Q: A glutamate on one of the target's helices lies among aromatic, aliphatic and basic side chains. What protein is this, and what faces it?

A: The target is a DUF721 domain-containing protein from a candidate division Zixibacteria bacterium, possibly just one domain of it. The binder is a nanobody, numbered sequentially along its chain. Nothing here is measured: the structures are modelled, and every effect on binding is a computed judgement of the interface.

Q: For reference, the target sequence is: MAREPEKIGGLIAGYLDKLGFSSRLGKQEAVLHWSEIVGPRIAQETQAVRIDGDTLVVKVTQAAWRQQLSFLKGELLAKLDSKLEKGCIKDIRFI

The starting nanobody is: EVQLVESGGGVVQPGGSLRLSCVASRISLSNRIIAWYRQTPGNQRDWLATIVPEGFMLYADSVKGRFTVSRDNAKNTVYLQMNSLRPEDTALYYCRDRQDDYWGQGTLVTVSS

This is the structural model for those sequences.
């Protein structure tokens, strides 16, 4: 299931990058690659759910983690910038 | 009144190692989110590493694998172990309490032959 769409998505992403759509594809990679970017401890308690403009929306399972993650927003944005096109995600909203 | 004090900076050759310390007074670091940053003249401070209570850590990709952050609650101290140092690691290094936004005054690291 995920294997075939992932292959197609990667091929399409490469093609769209050549056409100048890299910023849009970078945002979708944030949702797809959230667990890899933030690591297993944060990924256990969170789920990247969508992009709203330049903001990544992340659901948090426990209220205590929401406060801690809010303090880590700068660090998480730096990790996103390192993996993705710099600046394509400008904020993270924790719900 | 709360103070964070960095130490352990100095001059080291490329490929060398240093361990920086961040010692706190008037707060306990055991339940604090502590981060390390560095700054070169004329530039903004760059985030390097963060340690969260219960000991999990985040690293900037530029230093992952070379730098390690750790905590010793008995000494109220957070460490930054820096290995495989390069000339571009030359900077003033700061620790920061992310929750109440306390900063240390910095410790200078110079990587030079």
């Amino acid at each position: 299931m995920a294997r075939e769409p992932e292959k197609i998505g990667g091929l399409i992403a490469g093609y769209l990058d050549k056409l100048g759509f890299s910023s849009r594809l970078g945002k979708q990679e944030a949702v797809l690659h959230w667990s890899e970017i933030v690591g297993p401890r944060i990924a256990q308690e969170t789920q990247a759910v969508r992009i709203d403009g330049d903001t990544l929306v992340v659901k948090v399972t426990q209220a205590a983690w929401r406060q801690q993650l809010s303090f880590l927003k700068g660090e998480l944005l730096a990790k996103l910038d390192s993996k993705l096109e710099k600046g394509c995600i400008k904020d993270i909203r924790f719900i | 009144e709360v103070q964070l004090v960095e130490s352990g900076g100095g001059v080291v050759q490329p490929g060398g190692s240093l361990r920086l310390s961040c010692v706190a007074s008037r707060i306990s670091l055991s339940n604090r989110i502590i981060a390390w940053y560095r700054q070169t003249p004329g530039n903004q401070r760059d985030w390097l590493a963060t340690i969260v209570p219960e000991g999990f850590m985040l690293y900037a990709d530029s230093v992952k694998g070379r730098f390690t952050v750790s905590r010793d609650n008995a000494k109220n101290t957070v460490y930054l172990q820096m290995n495989s140092l390069r000339p571009e690691d030359t900077a003033l290094y700061y620790c920061r309490d992310r929750q109440d936004d306390y900063w240390g005054q910095g410790t200078l690291v110079t990587v030079s032959s």

Each variant is compared with the template, the best design so far. The binder's Phe56, in CDR2, rests against the target's Arg41, Ile42 and Trp65. What's the likely effect of asparagine in place of Phe56?

A: Likely a large loss in binding. No reliable pose emerges. A small polar amide probably cannot cover this largely hydrophobic patch as the ring does.

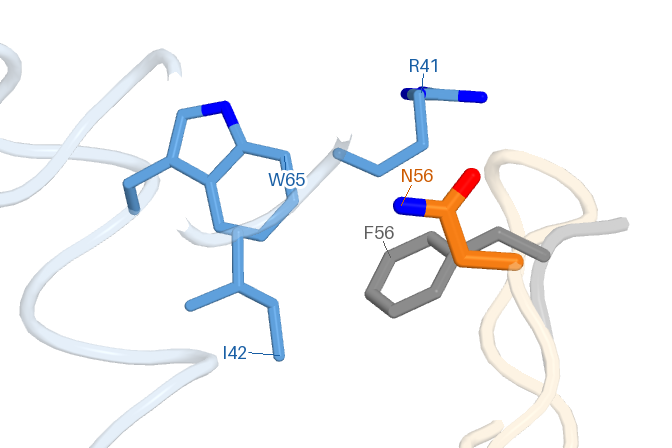
Asparagine in place of Phe56, overlaid on the template's pose near Arg41, Ile42 and Trp65, with the old side chain gray, the new one orange and target residues blue. These views use one predicted model apiece and draw its polar contacts as dashes; the discussion ignores those that don't recur across predictions.

Q: Arg98, in CDR3, hydrogen-bonds to the backbone of the target's Phe71 and forms a salt bridge with that glutamate, Glu75. Would isoleucine there be a gain or a loss?

A: A large predicted loss, with no dependable placement of the binder. Isoleucine's side chain cannot donate hydrogen bonds, which presumably leaves both partners unsatisfied.

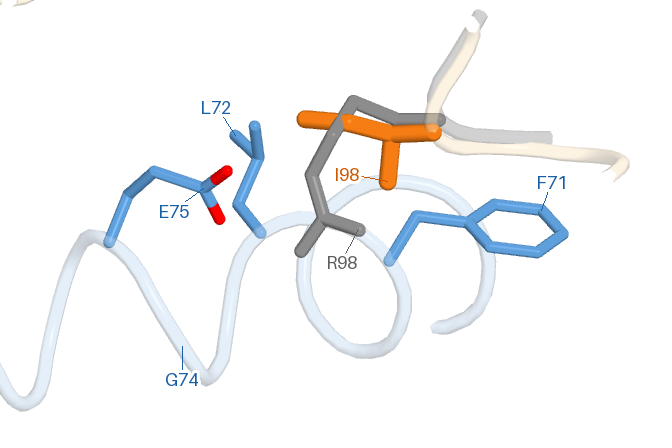
Isoleucine in place of Arg98, with the target's Phe71 and Glu75.

Q: Thr50, in CDR2, lies against the target's Glu75 and hydrogen-bonds to it. Would the nanobody bind better or worse with asparagine there?

A: Much worse, the model suggests, and the pose is uncertain. Asparagine can donate a hydrogen bond, but perhaps not from the position threonine's hydroxyl occupies.

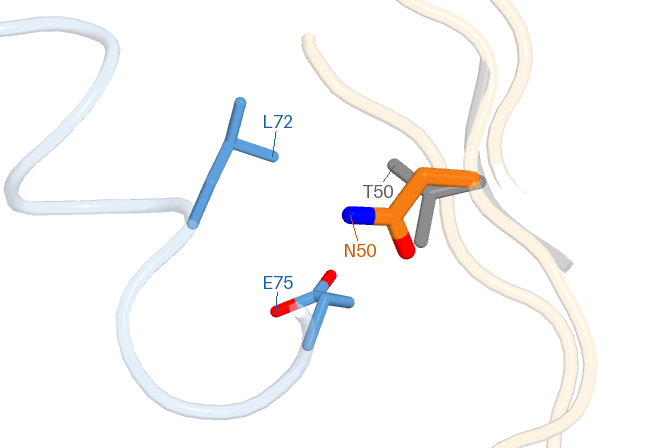
Asparagine in place of Thr50, overlaid on the template's pose near the target's Leu72 and Glu75.

Q: Gln99, in CDR3, leans on the target's Phe71. What should isoleucine in place of Gln99 do?

A: Likely weaken binding sharply. The complex is no longer well defined. Isoleucine is more hydrophobic, but branching next to the backbone may prevent it from lying along the ring.

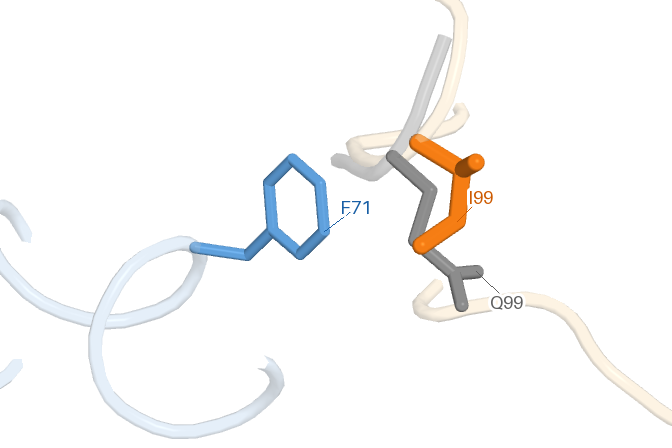
Isoleucine in place of Gln99, beside the target's Phe71.

Q: In CDR2, Glu54 only grazes the target's Arg41, and Tyr59 makes a backbone hydrogen bond to the target's Lys79. Would aspartate in place of Glu54, with arginine in place of Tyr59, be a gain or a loss?

A: A predicted gain, and this becomes the template. Asp54 forms a salt bridge with Arg41, while Arg59 keeps the backbone bond. The shorter acid may position its charge better, but the mutations come together, so neither can take the credit.

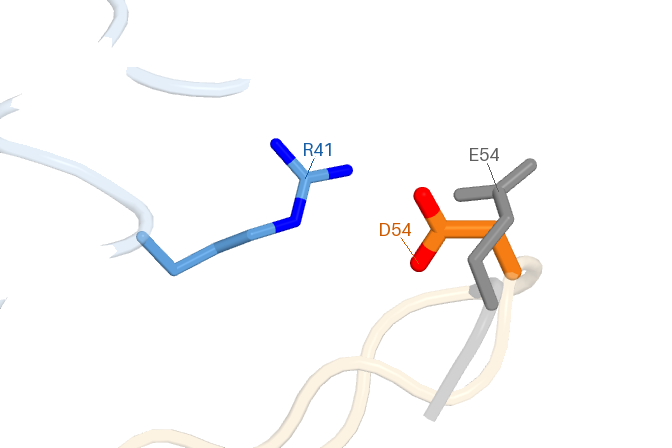
Aspartate in place of Glu54, with the target's Arg41.

Q: The binder's Leu58, also in CDR2, touches the target's Ile42. Is binding better or worse with valine there?

A: Far worse in the prediction, which finds no convincing pose. Valine is also hydrophobic, but probably too short to reach the same surface.

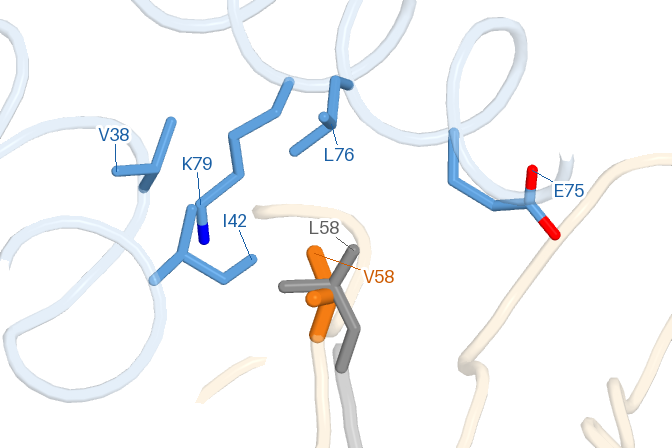
Valine in place of Leu58, near the target's Val38, Ile42 and Lys79.

Q: What's the likely effect of methionine in place of Gln99, which contacts the target's Phe71?

A: Likely no real change, so the template keeps glutamine. Methionine rests on Phe71 too. Both side chains are flexible and similar in length, suggesting that shape matters more here than the amide.

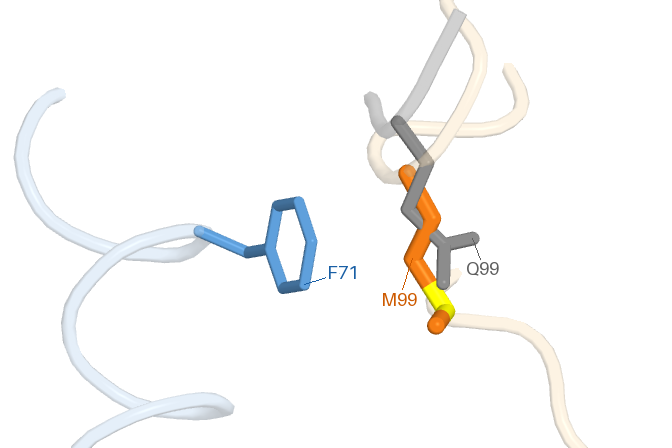
Methionine in place of Gln99, beside the target's Phe71.

Q: Thr50 bonds to the target's Glu75, and Arg59's backbone to its Lys79. Would lysine in place of Thr50, plus isoleucine in place of Arg59, be a gain or a loss?

A: A large computed loss, without a trustworthy pose. Lysine may be too long for the space despite its complementary charge, although the mutation at 59 could also be responsible.

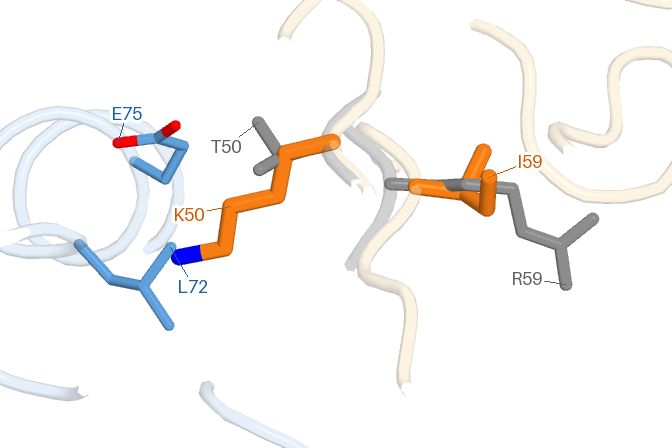
Lysine in place of Thr50 and isoleucine in place of Arg59, overlaid on the template's pose near the target's Leu72 and Glu75.

Q: Would the nanobody bind better or worse if Thr50, with its bond to Glu75, became isoleucine?

A: Much worse, by prediction, and the binder's position is unresolved. Isoleucine keeps threonine's branching but lacks the hydroxyl, so it would set a nonpolar group against the target's carboxylate.

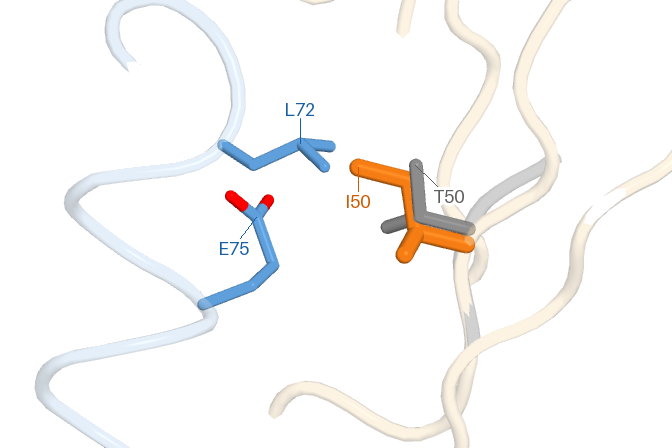
Isoleucine in place of Thr50, with the target's Leu72 and Glu75.

Q: Ile33, in CDR1, sits against the target's Phe71, and Asp54 pairs with its Arg41. What's the likely effect of phenylalanine in place of Ile33 and serine in place of Asp54?

A: Likely a steep drop in binding. No pose is credible. The ring may crowd the target's helix, and serine cannot form a salt bridge; either or both could be the cause.

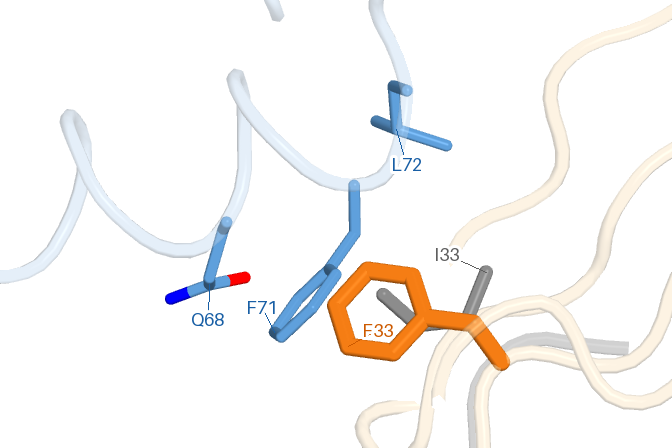
Phenylalanine in place of Ile33, near the target's Gln68, Phe71 and Leu72.

Q: Arg98 engages the target's Phe71 backbone and Glu75. Would asparagine in its place be a gain or a loss?

A: A modelled gain, and Asn98 joins the template. It keeps the bond to Phe71's backbone and trades the salt bridge for a hydrogen bond to Glu75. Positive charge seems dispensable here, and a shorter donor may serve both partners while giving up less flexibility.

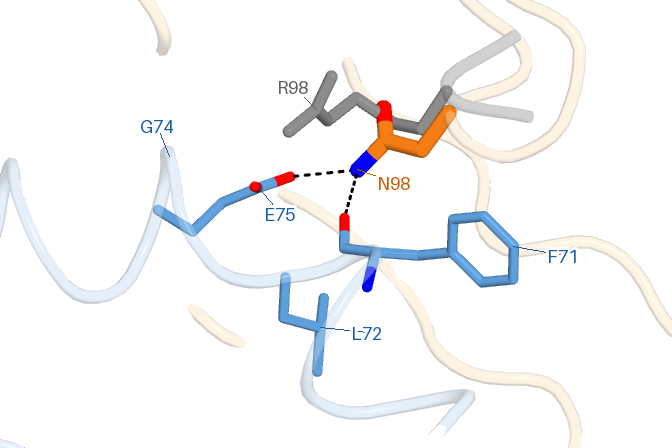
Asparagine in place of Arg98, with the target's Phe71 and Glu75.

Q: Thr50 both touches and hydrogen-bonds to the target's Glu75. Is binding better or worse with serine there?

A: Predicted to be far worse. The nanobody adopts a different pose, in which Ser50 bonds to the target's Gln68. A hydroxyl alone appears insufficient; threonine's methyl may help to pack and orient it.

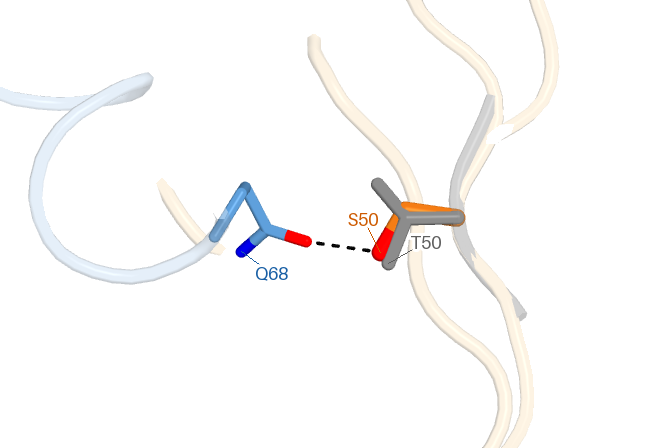
Serine in place of Thr50, with the previous binder overlaid on the new pose near the target's Gln68.

Q: In this template, Leu58 contacts the target's Ile42, Leu72 and Glu75. What would aspartate in place of Leu58 likely do?

A: Likely cost a great deal of binding, with no settled pose. It would put a negative charge against hydrophobic side chains and near another acid, both plausibly unfavorable.

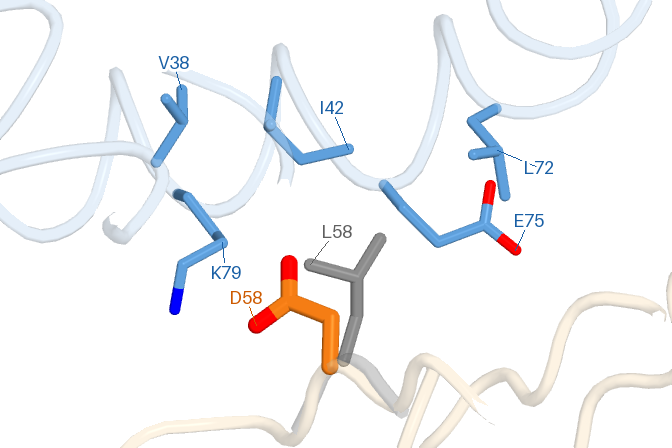
Aspartate in place of Leu58, overlaid on the template's pose near the target's Ile42, Leu72 and Glu75.

Q: Val52, in CDR2, touches the target's Leu72. Would leucine in place of Val52 be a gain or a loss?

A: An expected gain, carried into the template. Leu52 touches the same residue, so no new partner explains it. The longer side chain may simply fill the space more snugly.

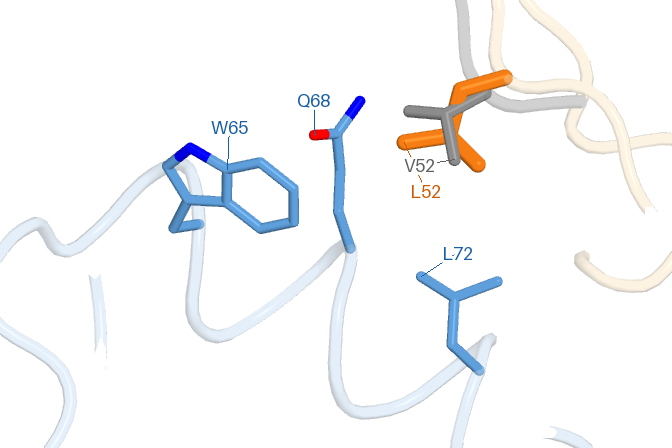
Leucine in place of Val52, near the target's Trp65, Gln68 and Leu72.

Q: Would the nanobody bind better or worse with tryptophan in place of Gln99, against the target's Phe71?

A: Far worse, the prediction says, and it cannot place the binder with confidence. Aromatic rings can stack, but this rigid one may be too bulky for a spot that accepts glutamine and methionine.

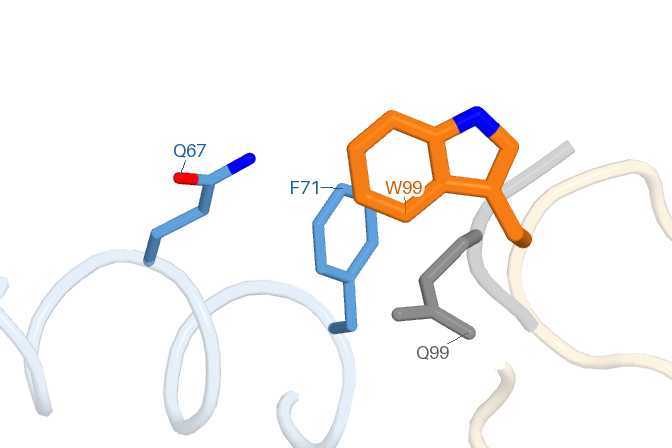
Tryptophan in place of Gln99, with the target's Gln67 and Phe71.

Q: What's the likely effect of aspartate in place of Gln99, at that same Phe71 contact?

A: Likely a large loss, again with an uncertain pose. Aspartate is short and charged, so it probably offers the ring little to rest against.

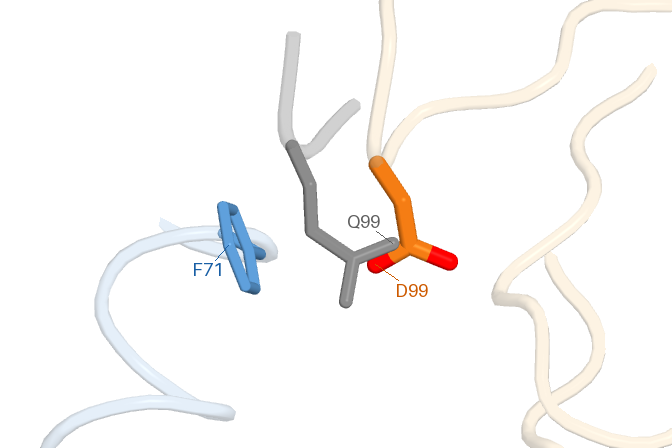
Aspartate in place of Gln99, beside the target's Phe71.

Q: Would arginine in place of Thr50, the hydrogen-bond partner of the target's Glu75, be a gain or a loss?

A: A heavy predicted loss, and no reliable complex. A salt bridge is conceivable, but arginine probably lacks room. Every replacement at 50 fares badly, suggesting a need for both threonine's shape and its hydroxyl.

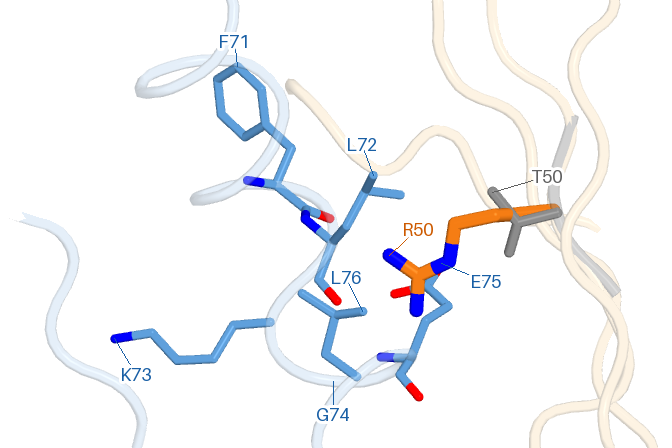
Arginine in place of Thr50, overlaid on the template's pose near the target's Phe71, Leu72 and Glu75.

Q: Asn98 bonds to the target's Glu75 and Phe71 backbone, while Gln99 touches Phe71. Is binding better or worse with tyrosine in place of Asn98 and lysine in place of Gln99?

A: Much worse in the model, with no clear pose. Tyrosine may be too rigid to reproduce asparagine's bonds, and lysine adds a charge beside the ring. Their effects cannot be separated.

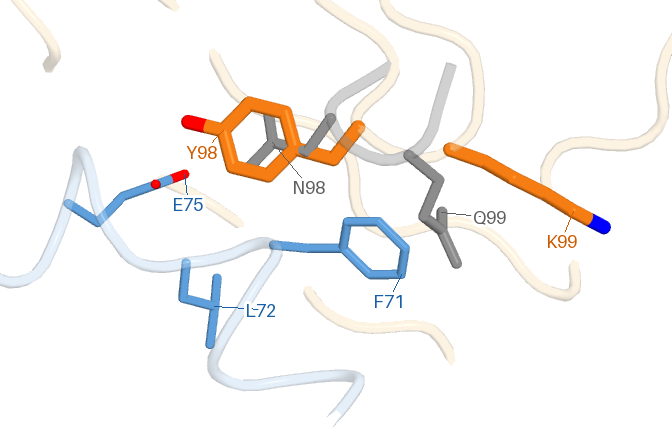
Tyrosine in place of Asn98 and lysine in place of Gln99, overlaid on the template's pose near the target's Phe71, Leu72 and Glu75.

Q: What's the likely effect of phenylalanine in place of Asn98, which has those bonds to Phe71 and Glu75?

A: Likely a large loss, leaving the pose undetermined. Like isoleucine, phenylalanine has no side-chain donor, which supports the idea that this position needs one.

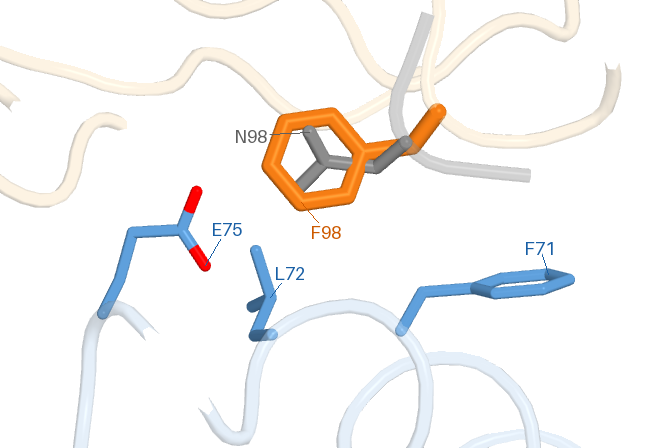
Phenylalanine in place of Asn98, with the target's Phe71, Leu72 and Glu75.

Q: Which design comes out best overall?

A: The one carrying Leu52, Asp54, Arg59 and Asn98. Its predicted binding is far better than the starting design's, though its modelled interface is only moderately confident.

Its sequence is: EVQLVESGGGVVQPGGSLRLSCVASRISLSNRIIAWYRQTPGNQRDWLATILPDGFMLRADSVKGRFTVSRDNAKNTVYLQMNSLRPEDTALYYCRDNQDDYWGQGTLVTVSS

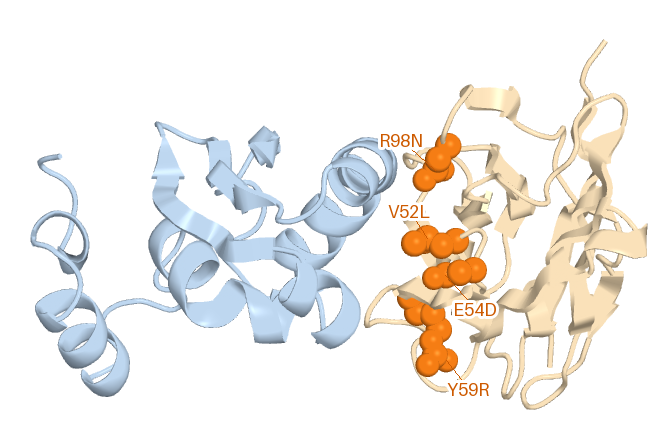
The final complex, with the target pale blue, the binder pale orange and side chains that differ from the start as orange spheres.

Q: What does this target want from a binder?

A: The predictions favor well-placed hydrogen-bond donors around the target's Glu75: threonine at binder position 50, and asparagine at 98, which also reaches the Phe71 backbone. Beside these, they favor close hydrophobic packing, with Phe56 on the target's Arg41 and Ile42, Leu58 on Ile42 and Leu72, and Leu52 on Leu72. At 99, glutamine or methionine suits Phe71.

Asp54, paired with the target's Arg41, and Arg59, bonded through its backbone to Lys79, are favored as a combination. Ile33 on Phe71 is never varied alone. Two framework residues contribute modelled contacts but go untested: Trp47 against the target's Glu75, Ala78 and Lys79, and Asp61 with Lys79, Ser82 and Lys83.

The predictions argue against replacing Thr50, against nonpolar side chains at 98, against smaller or polar ones at 56 and 58, and against isoleucine, tryptophan or aspartate at 99. Around Glu75, they appear to reward fit more than opposite charge.